A binder for this site on the bacterial divalent-cation tolerance protein CutA faces a mixed chemical problem. Acidic and basic side chains lie among aromatic rings and exposed loop backbone, and any polar group that the binder covers needs a partner in exchange for the water it loses.

The target sequence is MRFTLHAFVMTTQRSSPLLVLTTVAKKSDAASLARRLVSEKLAACVTTLPAAKSCYVWKNKLCSETEFLLVIKTLTRHFPRLEKRLREIHPYECPEILGLPASRVSRTYLAWLRQAID

The starting nanobody is QVQLQESGGGLVQAGGSLRLSCAASGRTSSLASMGWFRQAPGKEREFVAAIILIDDFTKYVDSVKGRFTISRDNSKNTVYLEMNSLKPEDTAVYYCGARLRLWGKPIRAEDYDYWGQGTQVTVSS

Predicted starting complex, target first:
Amino acid sequence: MRFTLHAFVMTTQRSSPLLVLTTVAKKSDAASLARRLVSEKLAACVTTLPAAKSCYVWKNKLCSETEFLLVIKTLTRHFPRLEKRLREIHPYECPEILGLPASRVSRTYLAWLRQAID
Amino acid sequence: QVQLQESGGGLVQAGGSLRLSCAASGRTSSLASMGWFRQAPGKEREFVAAIILIDDFTKYVDSVKGRFTISRDNSKNTVYLEMNSLKPEDTAVYYCGARLRLWGKPIRAEDYDYWGQGTQVTVSS
């Protein structure tokens, strides 16, 4: 009973929706990443938001840069392969790769998402 | 606190191969990544390849992917650049660079903390 419930919970979590955030400096890199992740079935959809501002400290200086934010719609089970692929093709040495689980998702959207990256 | 010494450059025919070495000395345990940049006459120093020292993950500029391989030895004090299928446009002074902290934005030469003196690579047709 405990083993069966544990296995069920693990399977459900792996099939749950995950939003992955990453940023790039160039529009062309955002487009390239989006096309590759979708075509390789690592993401069902990638939404790109322009004109993001990133504020941070680097070498004791306050920095601000304009970037493109990619919102990558995928499943939790795809994250290890997605992360590895992003590190390979992302132009940054240490890219932002943040996974955010969706606590709620509409039934029909989840069905589409799972079908799109099967 | 870190000194870098490149070696292995030279003259090679197009299609040939070279192996560059970068020996690091000093407080090398503090380094986060090491890599190679190159500079052709009249051009800015451009990124070629890097290795992230915590997990040996490697990165390459698109123009060298599949032809160049960055690696390091078991002592972790020497980084190599194996250059295969060399082209005349690969001709440049190759610089070994090292950095104390990972950079979460584009890879730029000005963000590296230590540099070697450079080694000339010349690829003739």
């Amino acid at each position: 009973m405990r083993f069966t419930l544990h296995a069920f919970v693990m399977t459900t979590q792996r099939s749950s929706p995950l939003l992955v955030l990453t940023t790039v400096a160039k529009k062309s890199d955002a487009a390239s990443l989006a096309r590759r992740l979708v075509s390789e079935k690592l993401a069902a959809c990638v939404t790109t938001l322009p004109a993001a501002k990133s504020c941070y400290v680097w070498k004791n200086k306050l920095c601000s840069e304009t970037e493109f934010l990619l919102v990558i719609k995928t499943l939790t089970r795809h994250f290890p392969r997605l992360e590895k692929r992003l590190r390979e093709i992302h132009p940054y040495e240490c890219p932002e790769i943040l996974g955010l689980p969706a606590s709620r998702v509409s039934r029909t959207y989840l069905a589409w998402l799972r079908q799109a990256i099967d | 606190q870190v000194q870098l010494q490149e070696s292995g450059g030279g003259l090679v025919q197009a299609g040939g191969s070279l192996r560059l070495s970068c020996a690091a000395s000093g407080r090398t345990s503090s380094l986060a990544s090491m890599g190679w940049f190159r500079q052709a006459p009249g051009k800015e120093r451009e990124f070629v390849a890097a290795i992230i020292l915590i997990d040996d993950f490697t990165k390459y500029v698109d123009s060298v992917k599949g032809r160049f391989t960055i690696s390091r030895d078991n002592s972790k004090n020497t980084v190599y650049l194996e250059m295969n299928s060399l082209k005349p446009e690969d001709t440049a002074v190759y610089y070994c660079g090292a950095r104390l902290r990972l950079w979460g934005k584009p890879i730029r030469a000005e963000d590296y903390d230590y540099w070697g003196q450079g080694t000339q690579v010349t690829v003739s047709s």

Numbering runs sequentially along each chain and follows no antibody scheme. All structures and binding outcomes here are computed predictions, and none is measured.

The first design, S33P/K105D/P106G, is predicted to bind worse than the start, which remains the incumbent. Originally, Ser33 in CDR1 hydrogen-bonds to target Glu93, while in CDR3 Lys105 pairs with target Glu67 and Pro106 rests against target Tyr92. The variant cannot be placed reliably. Putting an acid near Glu67 is a plausible cause, but the three replacements cannot be separated.

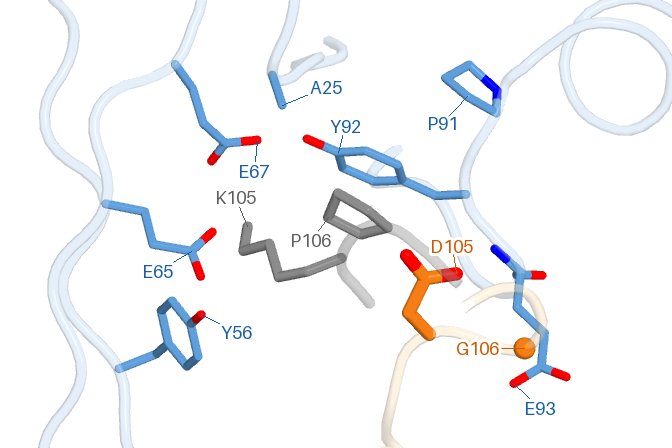
K105D and P106G are laid onto the earlier pose near target Glu67 and Tyr92, with old side chains gray, new ones orange and target residues blue. Throughout, dashed lines are the polar contacts of just the one model drawn; a bond that most other predictions lack is treated as absent in the text.

With P106R, predicted affinity rises, and this becomes the incumbent. The proline's contact with target Tyr92 gives way to a salt bridge with target Asp29, despite the positive Lys26 beside it. Binder Lys105 also gains a main-chain hydrogen bond to target Glu93, so both the new charge and a freer backbone may contribute.

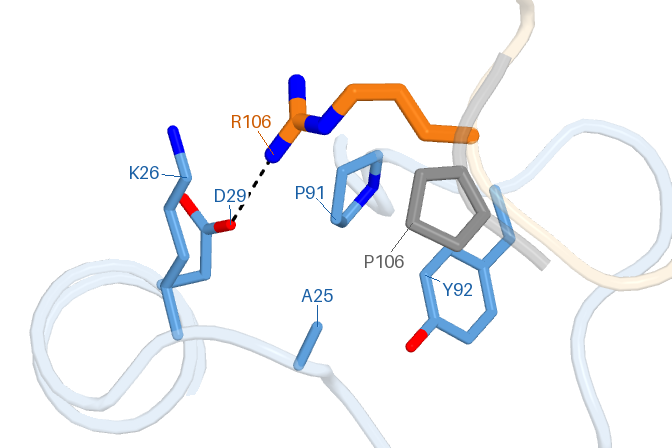
P106R is shown with target Lys26, Asp29 and Tyr92.

D55G, in CDR2, has a negative predicted effect. Asp55 forms a salt bridge with target Arg87, and with glycine there the binder finds no dependable orientation. That charge pair probably helps anchor CDR2 to the target helix.

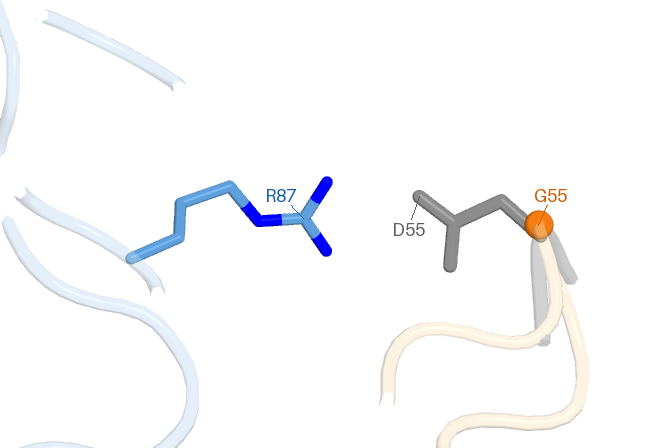
D55G is laid onto the earlier pose beside target Arg87.

The modelled interaction gets weaker with F57Y. In CDR2, Phe57 lies against target Arg87 and Glu88; tyrosine keeps only the Arg87 contact, and binder Lys59 loses its packing against target Glu93. The added hydroxyl may be awkward to accommodate here.

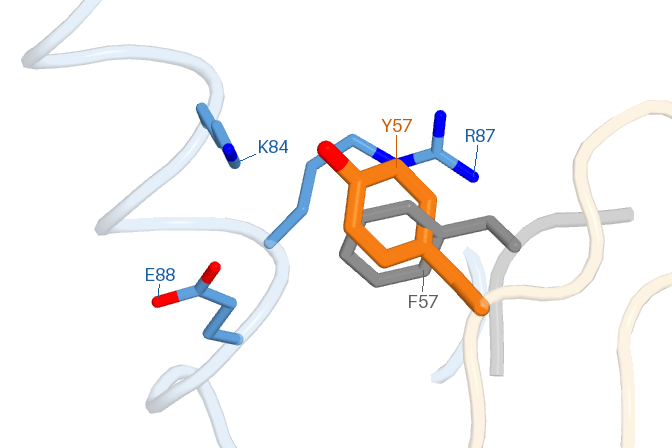
F57Y is shown with target Lys84, Arg87 and Glu88.

K59Y/L102W/R106K is predicted to bind far worse. In the incumbent, binder Lys59 hydrogen-bonds to the target backbone at Arg87, His90 and Tyr92, Leu102 touches target Cys94, and Arg106 pairs with target Asp29. No trustworthy complex emerges. Tyrosine cannot reproduce the several bonds of an ammonium group, which makes it a suspect, though either companion could share the blame.

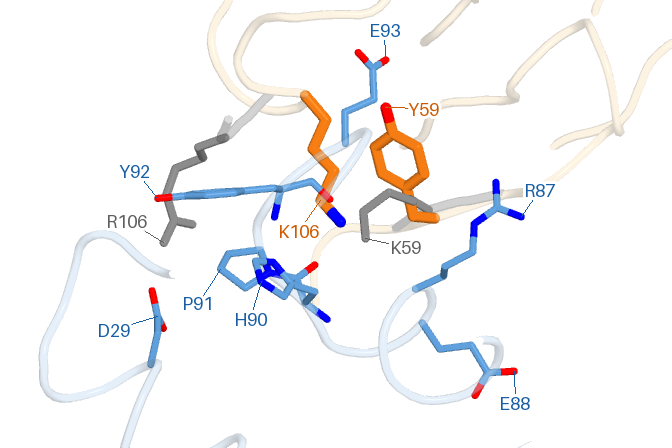
R106K and K59Y are laid onto the earlier pose near target Asp29, Arg87, His90 and Tyr92.

For F57E/R99Y/K105V, predicted affinity falls sharply, again without a reliable placement. The design removes the CDR3 salt bridges from Arg99 to target Glu93 and from Lys105 to target Glu65 and Glu67. It also exchanges the ring beside target Glu88 for an acid. Together, these replacements probably leave the binder poorly matched to so many glutamates.

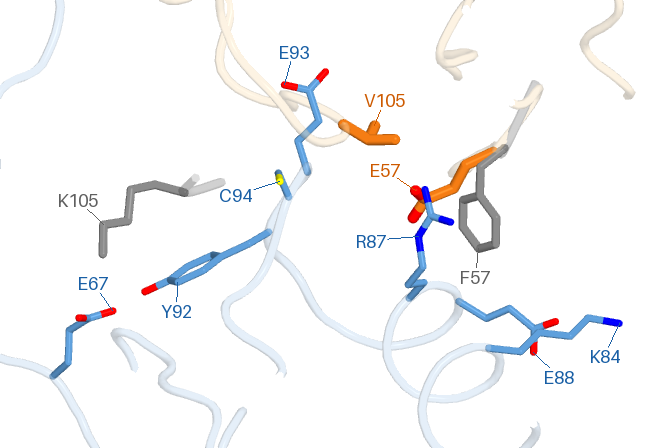
K105V and F57E are laid onto the earlier pose near target Glu67, Arg87 and Glu88.

L102H weakens the modelled interaction. The CDR3 leucine sits against target Cys94, whereas histidine only grazes target Trp58 and Lys59. Next door, binder Trp103 loses its contacts with target Tyr56 and Trp58 and its backbone hydrogen bond to Glu93. Some packing appears elsewhere, but the more polar ring seems to unseat this stretch of loop.

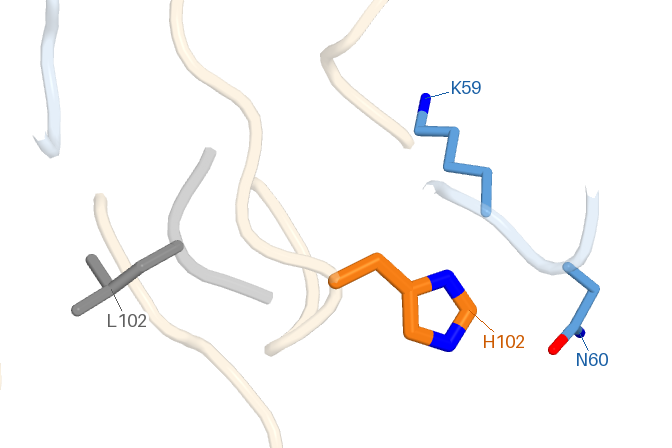
L102H is shown near target Lys59 and Asn60, with the old binder laid onto the new pose.

The predicted effect of R101S is negative. Both residues contact target Trp58, but with serine the CDR3 backbone loses hydrogen bonds from Trp103 to target Glu93 and Cys94, and from Asp111 to target Lys59. Other binder residues gain contacts with Glu93, apparently too little to compensate. Arginine may help hold the loop in register.

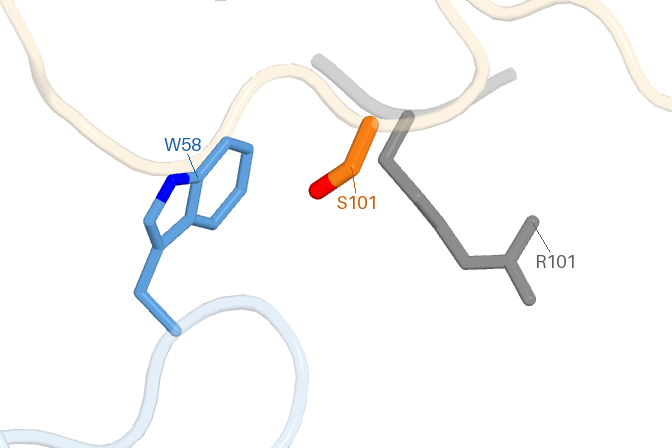
R101S is shown against target Trp58.

K105S makes the modelled interaction much weaker. Lys105 runs along target Tyr56 and Tyr92 and delivers its charge to Glu65 and Glu67, an arrangement suited to a long hydrocarbon stem with a positive tip. Serine has neither reach nor charge, and the variant has no well-defined binding mode. As a lone replacement, it points to Lys105 as an anchor.

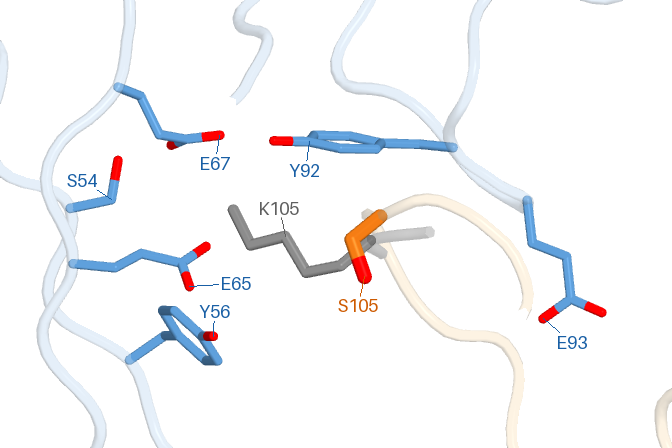
K105S is laid onto the earlier pose among target Tyr56, Glu65, Glu67 and Tyr92.

R101N/R106S/I107P is predicted to bind worse. Asn101 and Pro107 retain their predecessors' contacts with target Trp58 and Glu93, respectively. Ser106 gives up the salt bridge to target Asp29 and scarcely reaches Pro91 and Tyr92. That is the most visible loss, though binder Lys59 also slips off target Glu93 and no replacement is isolated.

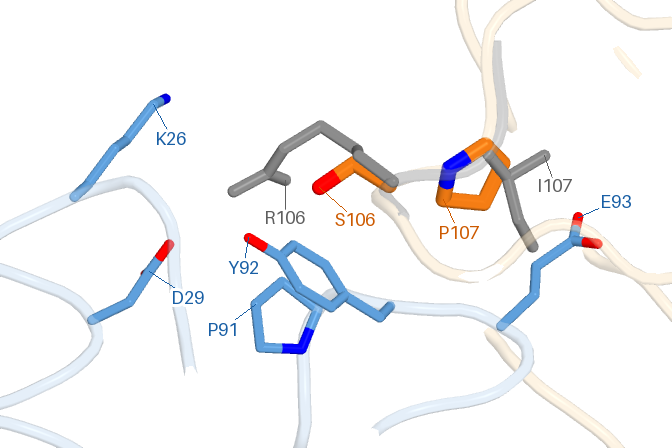
R106S and I107P are shown with target Asp29, Pro91, Tyr92 and Glu93.

Predicted affinity falls steeply with K59E, in CDR2. The binder's lysine donates hydrogen bonds to the target backbone at Arg87, His90 and Tyr92, where a helix runs into a loop. Glutamate cannot donate to those carbonyl oxygens and would tend to repel them, which may explain why no convincing complex forms.

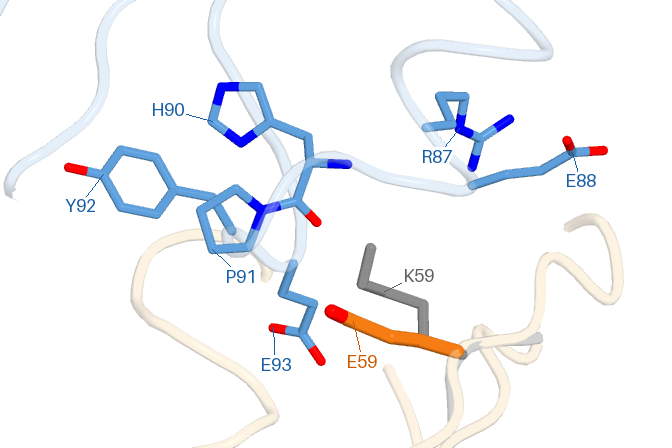
K59E is laid onto the earlier pose near target Arg87, His90 and Tyr92.

F57V/R99N/D111S is predicted to bind better, and all three replacements are carried forward. Val57 only brushes target Arg87 and Glu88, Asn99 surrenders the salt bridge to target Glu93, and Ser111 skims target Trp58 where aspartate made a backbone hydrogen bond to target Lys59. These local losses do not explain the gain. Elsewhere, binder Ile52 meets target Glu93, framework Asp62 pairs with target Lys26, and Arg106 settles against target Ala25, so the smaller side chains may collectively let the nanobody reseat.

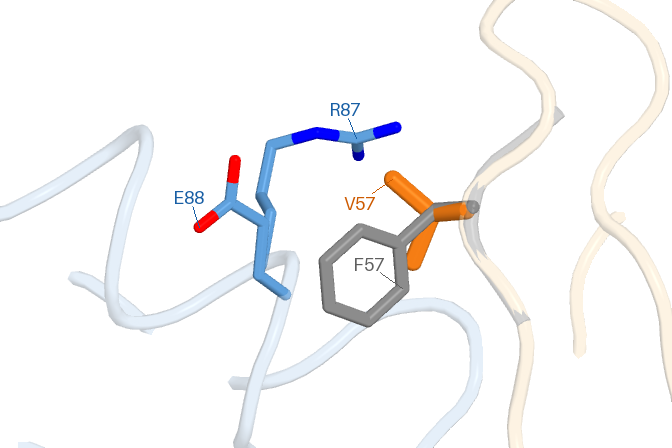
F57V is shown beside target Arg87 and Glu88, with the old binder laid onto the new pose.

Against this new incumbent, D55N has a strongly negative predicted effect. Asparagine is similar in size but neutral, and the salt bridge to target Arg87 disappears. So do hydrogen bonds from binder Ser33 and Tyr112 to target Glu93, and from Trp103 to target Cys94. Taken with the glycine result, this suggests that the charge itself matters.

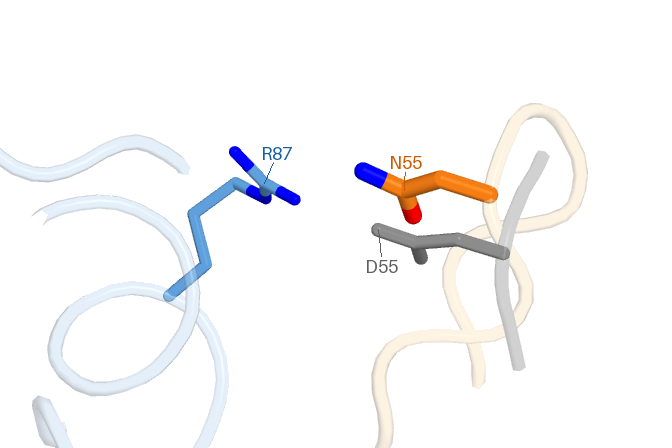
D55N is shown beside target Arg87.

With W103S the modelled interaction gets stronger, and the serine is kept. The CDR3 tryptophan's packing against target Tyr56 and Trp58 is gone, while the backbone hydrogen bonds to target Glu93 and Cys94 survive. The useful part of this residue seems to be its main chain, which a small side chain may seat with less strain.

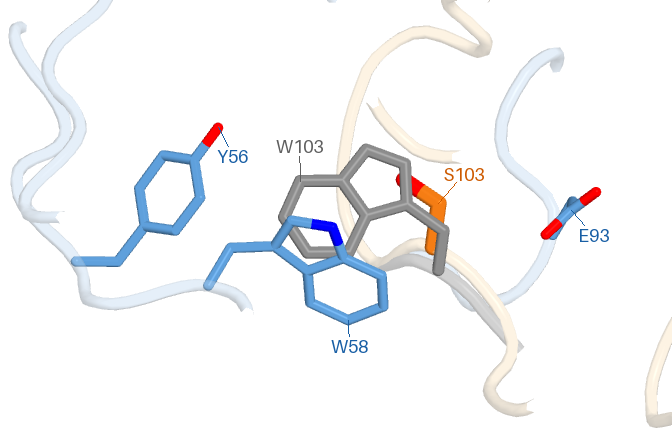
W103S is shown with target Tyr56, Trp58 and Glu93.

S33A leaves predicted affinity about the same, so the incumbent keeps its serine. Alanine loses the hydrogen bond to target Glu93, but binder Asn99 switches from target Lys59 to that glutamate, perhaps making up the difference.

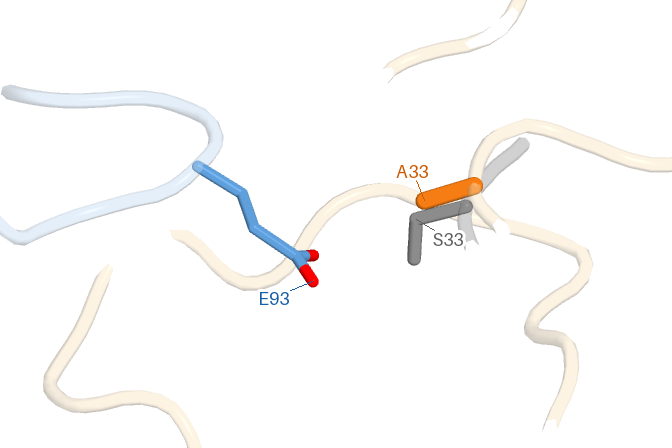
S33A is shown beside target Glu93.

S103K is predicted to bind worse. Lysine keeps both backbone hydrogen bonds and restores packing against target Tyr56 and Trp58, yet binder Leu102 comes off target Cys94 and Lys105 loses its packing against target Glu65. As with tryptophan, bulk here appears to cost more than its contacts return.

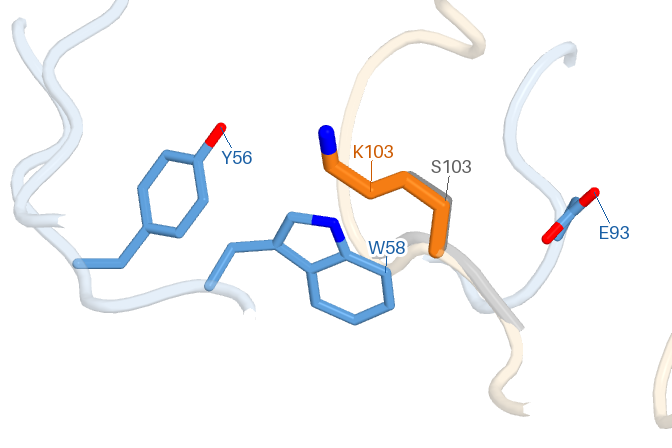
S103K is shown with target Tyr56, Trp58 and Glu93.

Predicted affinity falls with G104K. The CDR3 glycine lies lightly against target Tyr92 and Cys94, whereas lysine reaches target Tyr56. Although a few contacts appear elsewhere, binder Lys105 loses its packing against target Tyr56 and Glu67, suggesting that the newcomer crowds a more valuable neighbour.

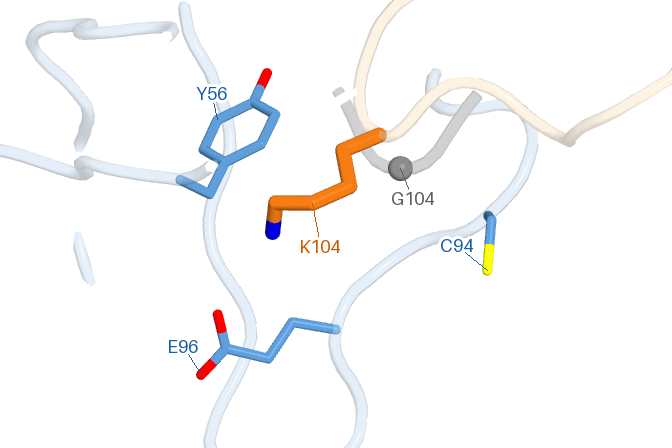
G104K is shown with target Tyr56, Cys94 and Glu96.

L53G/R101Y/Y112V gives a far weaker modelled interaction. Position 53 in CDR2 has no consistent target contact with either residue. Tyr101 makes less contact with target Trp58 than arginine does, and Val112 cannot supply the tyrosine's hydrogen bond to target Glu93. Binder Lys105 and Arg106 also lose packing, so the disturbance seems to spread along CDR3, with no single replacement identifiable as its source.

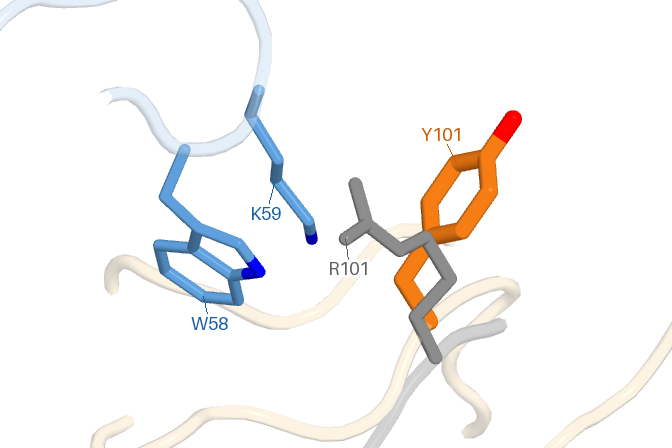
R101Y is shown beside target Trp58 and Lys59.

The best design overall is therefore F57V/R99N/W103S/P106R/D111S, which has a confidently modelled interface and is predicted to bind far better than the start.

Its sequence is QVQLQESGGGLVQAGGSLRLSCAASGRTSSLASMGWFRQAPGKEREFVAAIILIDDVTKYVDSVKGRFTISRDNSKNTVYLEMNSLKPEDTAVYYCGANLRLSGKRIRAESYDYWGQGTQVTVSS

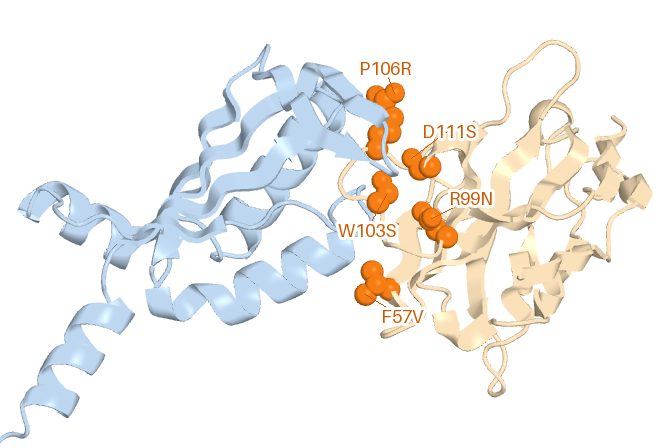
The whole final complex shows the target in pale blue and the binder in pale orange, with side chains that differ from the start as orange spheres.

For this target, the predictions favor three charged anchors on the binder: Asp55 facing target Arg87, Lys59 donating to the target backbone at Arg87 and His90, and Lys105 reaching past target Tyr56 to Glu67. They also favor a CDR3 backbone bonded to target Glu93 and Cys94, supported by arginine at 101, leucine at 102, a small residue at 103 and glycine at 104. Arginine is preferred over proline at 106, although in the final complex it rests against target Ala25 and no longer pairs with Asp29.

Target Glu93 is surrounded by packing from binder Ile52, Leu102 and Ile107 and by hydrogen bonds from Tyr112 and Ser33, of which the serine's appears dispensable. Smaller residues at binder positions 57, 99 and 111 are favored as a set. The changes to avoid are neutralizing or reversing the anchors, putting tyrosine at 57 or histidine at 102, and adding bulk at 103 or 104, where extra contact with the target's aromatic rings comes with weaker predicted binding.